Nanobody variants against a Flavobacterium plasmid stabilization protein

A lone aspartate sits among the lysines, tyrosines and aliphatic side chains of the site considered here, a patch of helix, strand and loop on a plasmid stabilization protein from Flavobacterium. Everything said here about structure and binding comes from computed predictions, not measurements.

Target sequence: MVGKIKIIFTPQVIDFLDNLVQILYKEEYFGFIESAEDYVIKIYYVIPDIIKLGIHKKTLQSLKYLGSNYIFYKSNKRTIWYIFFEKKNHNYLITSILNNHCEEAKDL

Starting nanobody (VHH): QLQLVESGGGLVQAGGSLRLSCTASGSNYDMGWFRQGPGKEREFVAYIFWWNDFTYYADSVKGRFTISRDNAKNTLYLQMNSLKSEDTAVYYCAAAEFRPNSDQVWGKGTRVTVSS

The two are predicted to dock like this:
Amino acid sequence: MVGKIKIIFTPQVIDFLDNLVQILYKEEYFGFIESAEDYVIKIYYVIPDIIKLGIHKKTLQSLKYLGSNYIFYKSNKRTIWYIFFEKKNHNYLITSILNNHCEEAKDL
Amino acid sequence: QLQLVESGGGLVQAGGSLRLSCTASGSNYDMGWFRQGPGKEREFVAYIFWWNDFTYYADSVKGRFTISRDNAKNTLYLQMNSLKSEDTAVYYCAAAEFRPNSDQVWGKGTRVTVSS
Repeated sequence: MVGKIKIIFTPQVIDFLDNLVQILYKEEYFGFIESAEDYVIKIYYVIPDIIKLGIHKKTLQSLKYLGSNYIFYKSNKRTIWYIFFEKKNHNYLITSILNNHCEEAKDL
Repeated sequence: QLQLVESGGGLVQAGGSLRLSCTASGSNYDMGWFRQGPGKEREFVAYIFWWNDFTYYADSVKGRFTISRDNAKNTLYLQMNSLKSEDTAVYYCAAAEFRPNSDQVWGKGTRVTVSS
């Protein structure tokens, strides 16, 4: 529901997002590093907004090691990001991020 | 200061349709619809980001409701088809700046009553 929430990112998720900028630029998904930065920062910024919608799903038993709950963010026509988290009251710990191109995501 | 004005609510028979509008005093906001039924907490209905065409719907309305926006008019719409008595609620427009953990701004709401 609407209200103040607290979101905490694990070091692993922070490292993933930092590395993703370099991977997207180096793999030539973007012509400028600033475009890769903008893409990744949007992933980071949408998490509180989507969590506030209250539409999170329970993670499949086979994937619970990623986090007990997840939300999704469709960044473009081909890519869906899945963001996994643990929730206690209004506190949310972001534990894993992967996209629909990962083998783990085939059942999502 | 961002202001949101909802309109389009009313009394409608089950199976009917309504279209809600929300006019914003500014642009480039993520926007959505929420509702609060009698004796219930406010719940999510539909949401749209300002920079892409992807939309989110609550499971209870998917397939029946459509969110859209007209950027030239700073207006958000909710087309509600196949209305059910369970859809009776005050419908609120909400908007947020695209930044981390921004506060949401809410309209005053428009009442929808679905009679059987």

Residues are numbered sequentially along each chain, without an antibody scheme. Each trial makes one substitution in the working design, the best binder so far, and is compared with it.

Trial 1 makes Q104F in the binder's CDR3. The starting design has no reliable placement on the target, so the glutamine has no contacts to describe. The variant comes out far ahead in the prediction and becomes the working design. Phe104 rests against target Val2 and Lys52, and its ring probably supplies a hydrophobic anchor that the polar amide cannot.

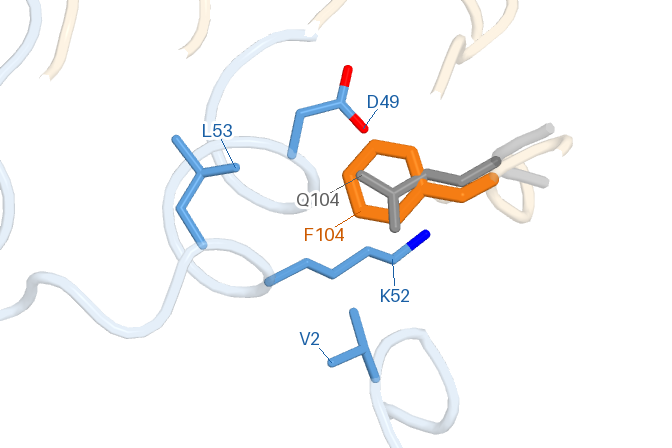
Q104F, with the old side chain in gray, the new one in orange, and target Val2, Asp49, Lys52 and Leu53 in blue. These views use one predicted model apiece and draw its polar contacts as dashes; a bond that most other predictions lack is treated as absent in the text.

Trial 2, D30K, reverses a charge in CDR1, where binder Asp30 lies close to the similarly charged target Asp49. The substitution is predicted to be very harmful and is dropped. Lys30 forms a salt bridge with Asp49, but contacts change elsewhere: although some appear, binder Phe54 loses target Phe72, and binder Phe98 loses target Lys42 and Tyr45. Accommodating the long lysine may cost more than the charge pair returns.

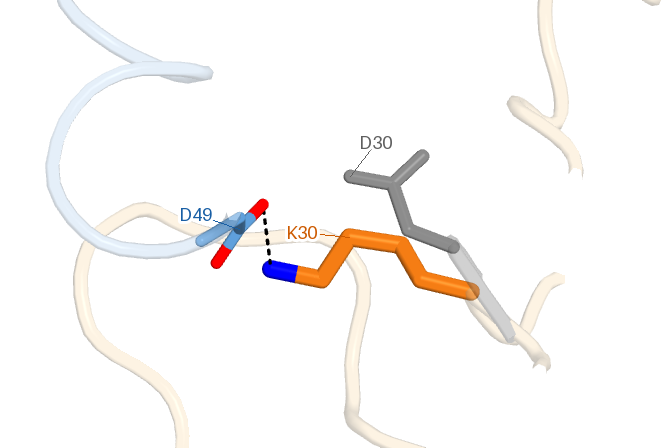
D30K beside target Asp49.

In trial 3, P100F replaces a CDR3 proline that lies against target Tyr44 and Tyr45. This is predicted to be beneficial and is carried forward. Phe100 keeps both tyrosines and also reaches target Ile7, Phe9 and Pro48, apparently filling a hydrophobic space between helix and strand.

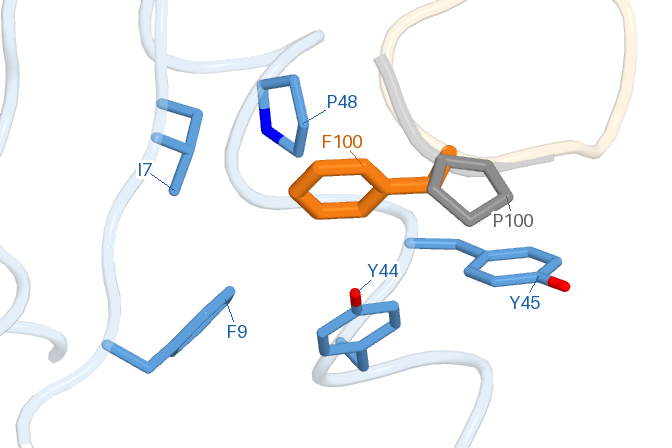
P100F with target Ile7, Phe9, Tyr44, Tyr45 and Pro48.

Trial 4, F54S, exchanges a CDR2 ring that touches target Phe72 and Lys74 for a small polar group. The effect is predicted to be neutral, and the working design keeps Phe54. Ser54 gives up Phe72 but stays against Lys74 and hydrogen-bonds to its backbone, which may offset the lost packing.

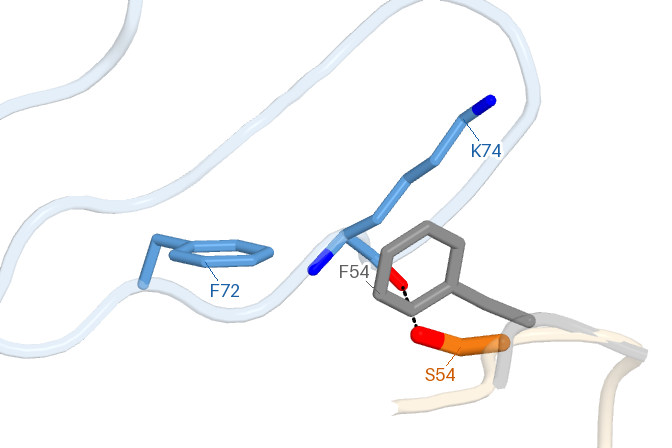
F54S with target Phe72 and Lys74.

Trial 5 makes F54R, replacing the same ring beside target Phe72 and Lys74. This variant comes out behind in the prediction and is set aside. Arg54 lies along target Lys74 and Lys77. Since serine does without the ring, the likelier problem is a positive charge next to these lysines.

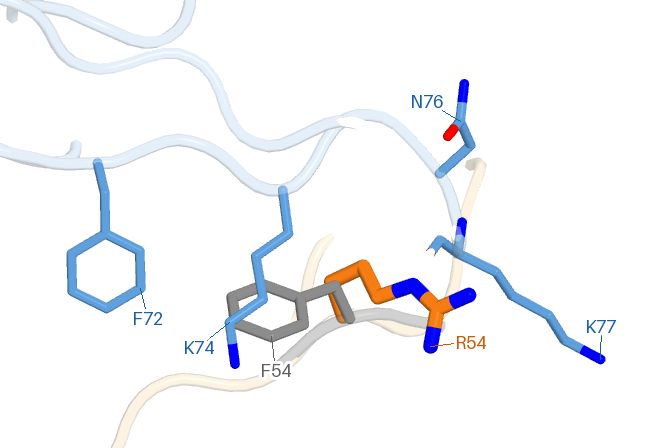
F54R with target Phe72, Lys74, Asn76 and Lys77.

Binder Asn52, in CDR2, only grazes target Tyr73, Lys74 and Ser75, and trial 6 enlarges it with N52Y. The substitution is predicted to be severely damaging and is not kept. Tyr52 contacts target Lys42, Tyr45, Val46, Asp49 and Tyr73, with hydrogen bonds to Asp49 and the helix backbone. However, the binder shifts, and its Phe49 and Trp51 both lose target Val46. The large ring seems to gain its contacts by displacing a better arrangement.

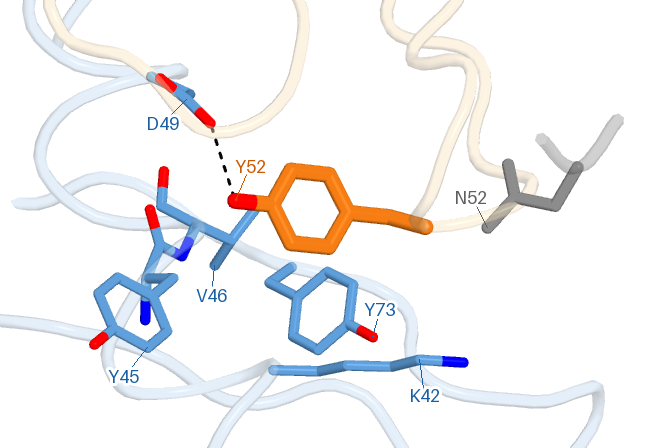
N52Y, with the old binder laid onto the new pose, near target Lys42, Tyr45, Val46, Asp49 and Tyr73.

Trial 7, N52D, puts a charge on the same position at the edge of target Tyr73, Lys74 and Ser75. It comes out far behind in the prediction, so Asn52 stays. No dependable complex forms, leaving no contacts to explain the result. One possibility is the cost of partly burying a carboxylate.

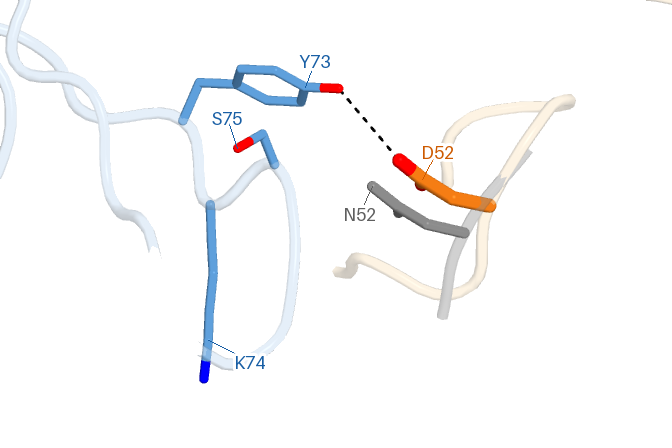
N52D with target Tyr73, Lys74 and Ser75.

Trial 8 makes N101W in CDR3. Binder Asn101 touches target Pro48 and hydrogen-bonds to target Lys52 and the backbone of Ile5. Predicted to be strongly deleterious, the substitution is discarded. Trp101 makes neither hydrogen bond and only brushes Pro48 and Lys52, while binder Phe100 loses target Tyr45. This spot appears to suit a compact polar side chain.

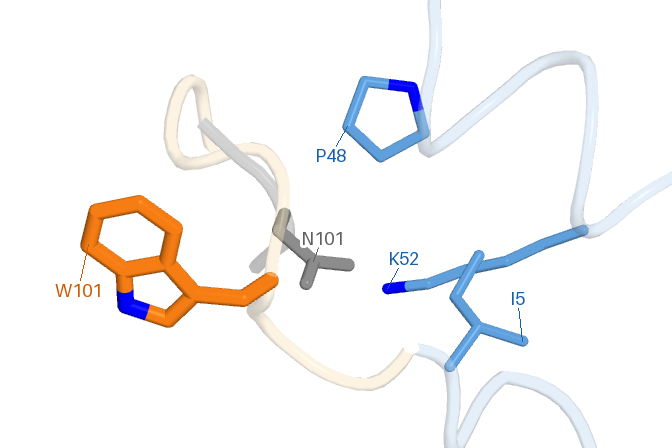
N101W with target Ile5, Pro48 and Lys52.

In trial 9, N52Q lengthens the binder amide that skims target Tyr73, Lys74 and Ser75. It is predicted to be harmless but brings no gain, and is not adopted. Gln52 hydrogen-bonds to the backbone of Lys74. Taken with the tyrosine and aspartate results, this suggests a preference for an uncharged side chain of modest size.

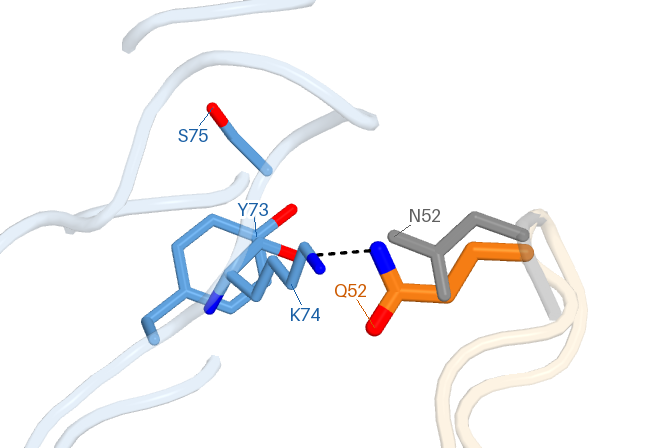
N52Q with target Tyr73, Lys74 and Ser75.

Trial 10, F98I, alters a CDR3 residue that leans on target Lys42 and Tyr45. The substitution is predicted to be tolerated, leaving the variant about level, and Phe98 remains. Ile98 retains only Tyr45, so a smaller hydrophobic contact may be enough here.

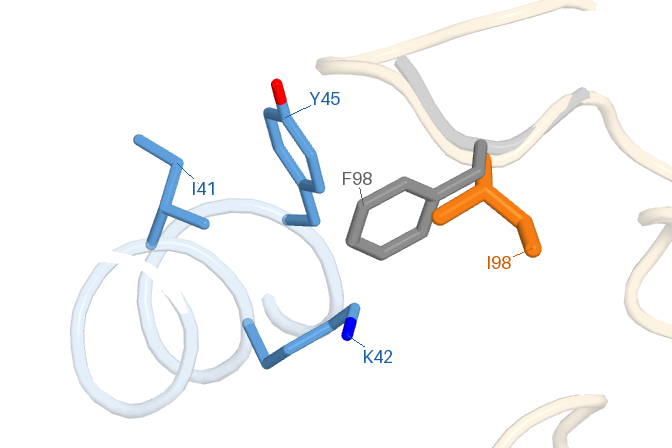
F98I with target Ile41, Lys42 and Tyr45.

Trial 11 makes W51Q in CDR2. Binder Trp51 sits against target Lys42, Val46 and Tyr73 and hydrogen-bonds to that tyrosine. The prediction puts the variant far behind, and the tryptophan stays. With Gln51 the binder finds no convincing placement. Glutamine can donate a hydrogen bond, but it presumably lacks the broad surface needed to span helix and strand.

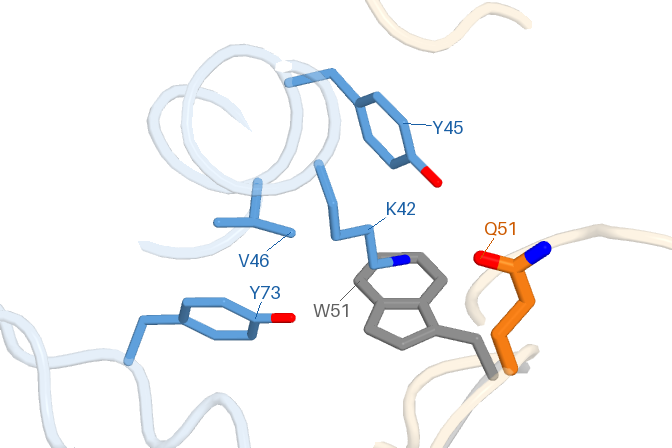
W51Q with target Lys42, Tyr45, Val46 and Tyr73.

In trial 12, F104I swaps the binder ring lying on target Val2 and Lys52 for a branched aliphatic group. This is predicted to be highly damaging and is rejected. The placement becomes uncertain, as it is with glutamine here. Hydrophobicity alone therefore seems insufficient, and the ring's reach or flat face probably matters.

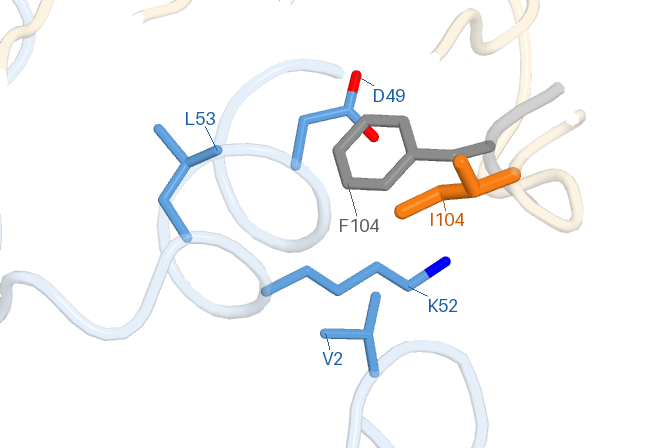
F104I with target Val2, Asp49, Lys52 and Leu53.

Trial 13 makes Y56A just past CDR2. Binder Tyr56 contacts target Ile50, Leu53, Ile55 and Phe72, and hydrogen-bonds to the backbone of Phe72. Alanine is predicted to be very harmful, so the working design is unchanged. No trustworthy pose remains, most likely because a methyl group can neither cover this hydrophobic patch nor make the hydrogen bond.

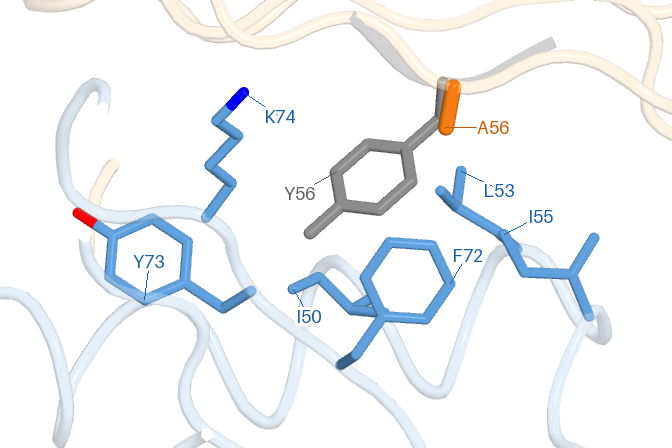
Y56A with target Ile50, Leu53, Ile55, Phe72, Tyr73 and Lys74.

Trial 14, S102R, changes a CDR3 serine whose backbone hydrogen-bonds to target Lys52. The substitution is predicted to be neutral and is not carried forward. Arg102 makes the same backbone bond, which probably explains why the side chain matters little.

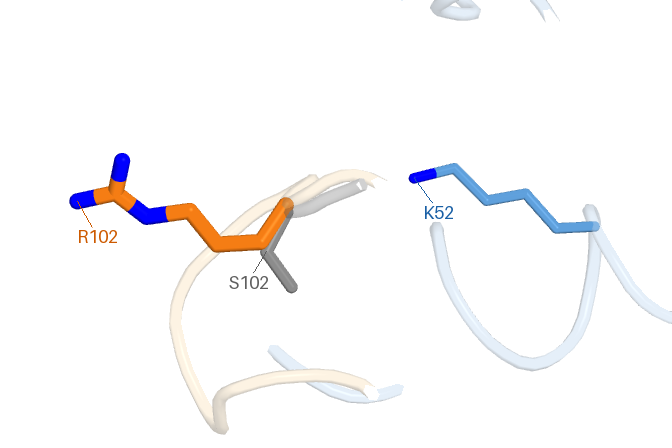
S102R beside target Lys52.

In trial 15, F100I replaces the binder ring that meets target Ile7, Phe9, Tyr44, Tyr45 and Pro48. Isoleucine comes out behind in the prediction, and Phe100 is retained. Ile100 touches only Tyr45 and Pro48. Like proline, it appears too short to reach the strand residues.

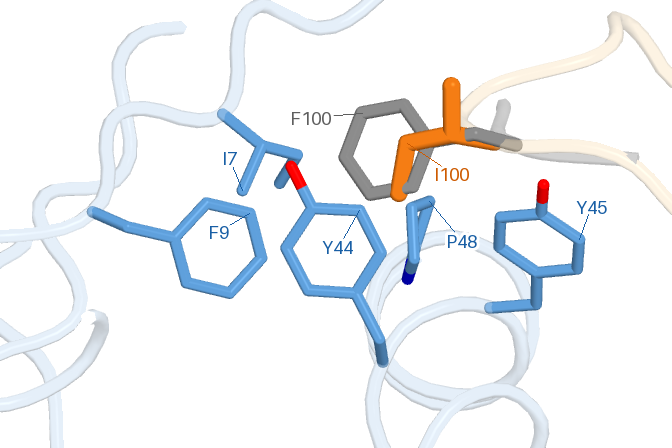
F100I with target Ile7, Phe9, Tyr44, Tyr45 and Pro48.

Trial 16, D30N, turns the binder aspartate near target Asp49 into an amide. It is predicted to be advantageous and joins the working design. Asn30 hardly contacts Asp49, but binder Tyr47 now hydrogen-bonds to that aspartate, and binder Phe98 gains target Ile41. The likely benefit is relief of charge repulsion without the extra length and positive charge of lysine.

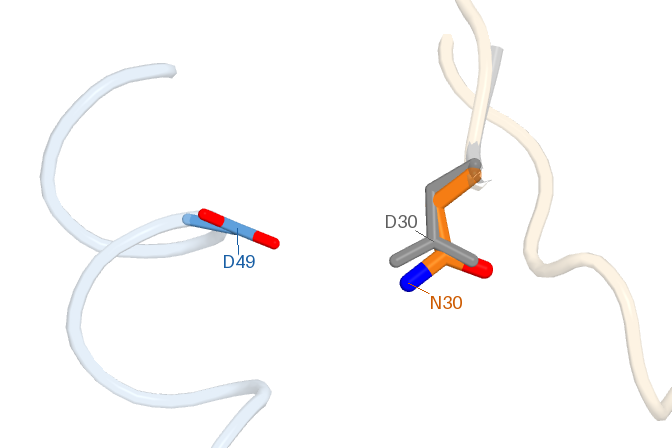
D30N beside target Asp49.

The best design of the series carries Q104F, P100F and D30N. It comes out far ahead of the start in the prediction, with a confidently modelled interface.

Final nanobody: QLQLVESGGGLVQAGGSLRLSCTASGSNYNMGWFRQGPGKEREFVAYIFWWNDFTYYADSVKGRFTISRDNAKNTLYLQMNSLKSEDTAVYYCAAAEFRFNSDFVWGKGTRVTVSS

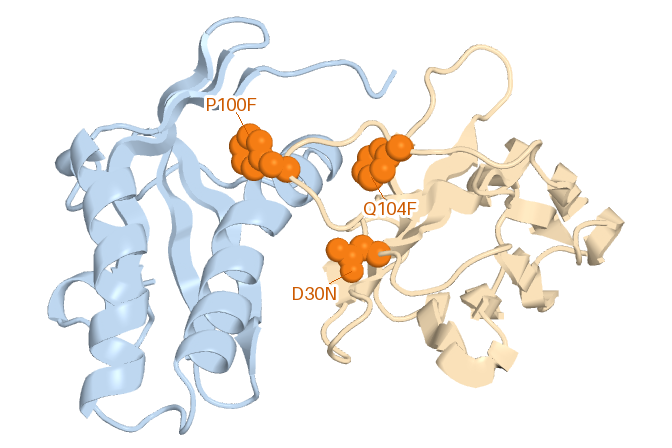
The whole final complex, with the target in pale blue, the binder in pale orange, and the side chains that differ from the start as orange spheres.

The predictions favor a binder that lays aromatic side chains on this target's hydrophobic patches. Binder Trp51 covers target Val46 and Tyr73, binder Tyr56 covers target Ile50, Leu53, Ile55 and Phe72, and binder Phe104 rests on target Val2 and Lys52. Each replacement tried at these positions leaves the pose uncertain. Binder Phe100 adds reach toward target Ile7 and Phe9. The binder's Phe34, Phe44, Tyr47, Phe49 and Trp106 also lie against the target, though no trial tests them.

Around these anchors, the predictions prefer neutral amides: asparagine at binder positions 30 and 101, and asparagine or glutamine at 52. There is more freedom at binder positions 54, 98 and 102, which accept serine, isoleucine and arginine respectively. The models argue against smaller side chains at the anchors, aspartate or lysine at 30, arginine at 54, aspartate at 52, and bulky rings at 52 or 101, even where the new side chain makes attractive contacts of its own.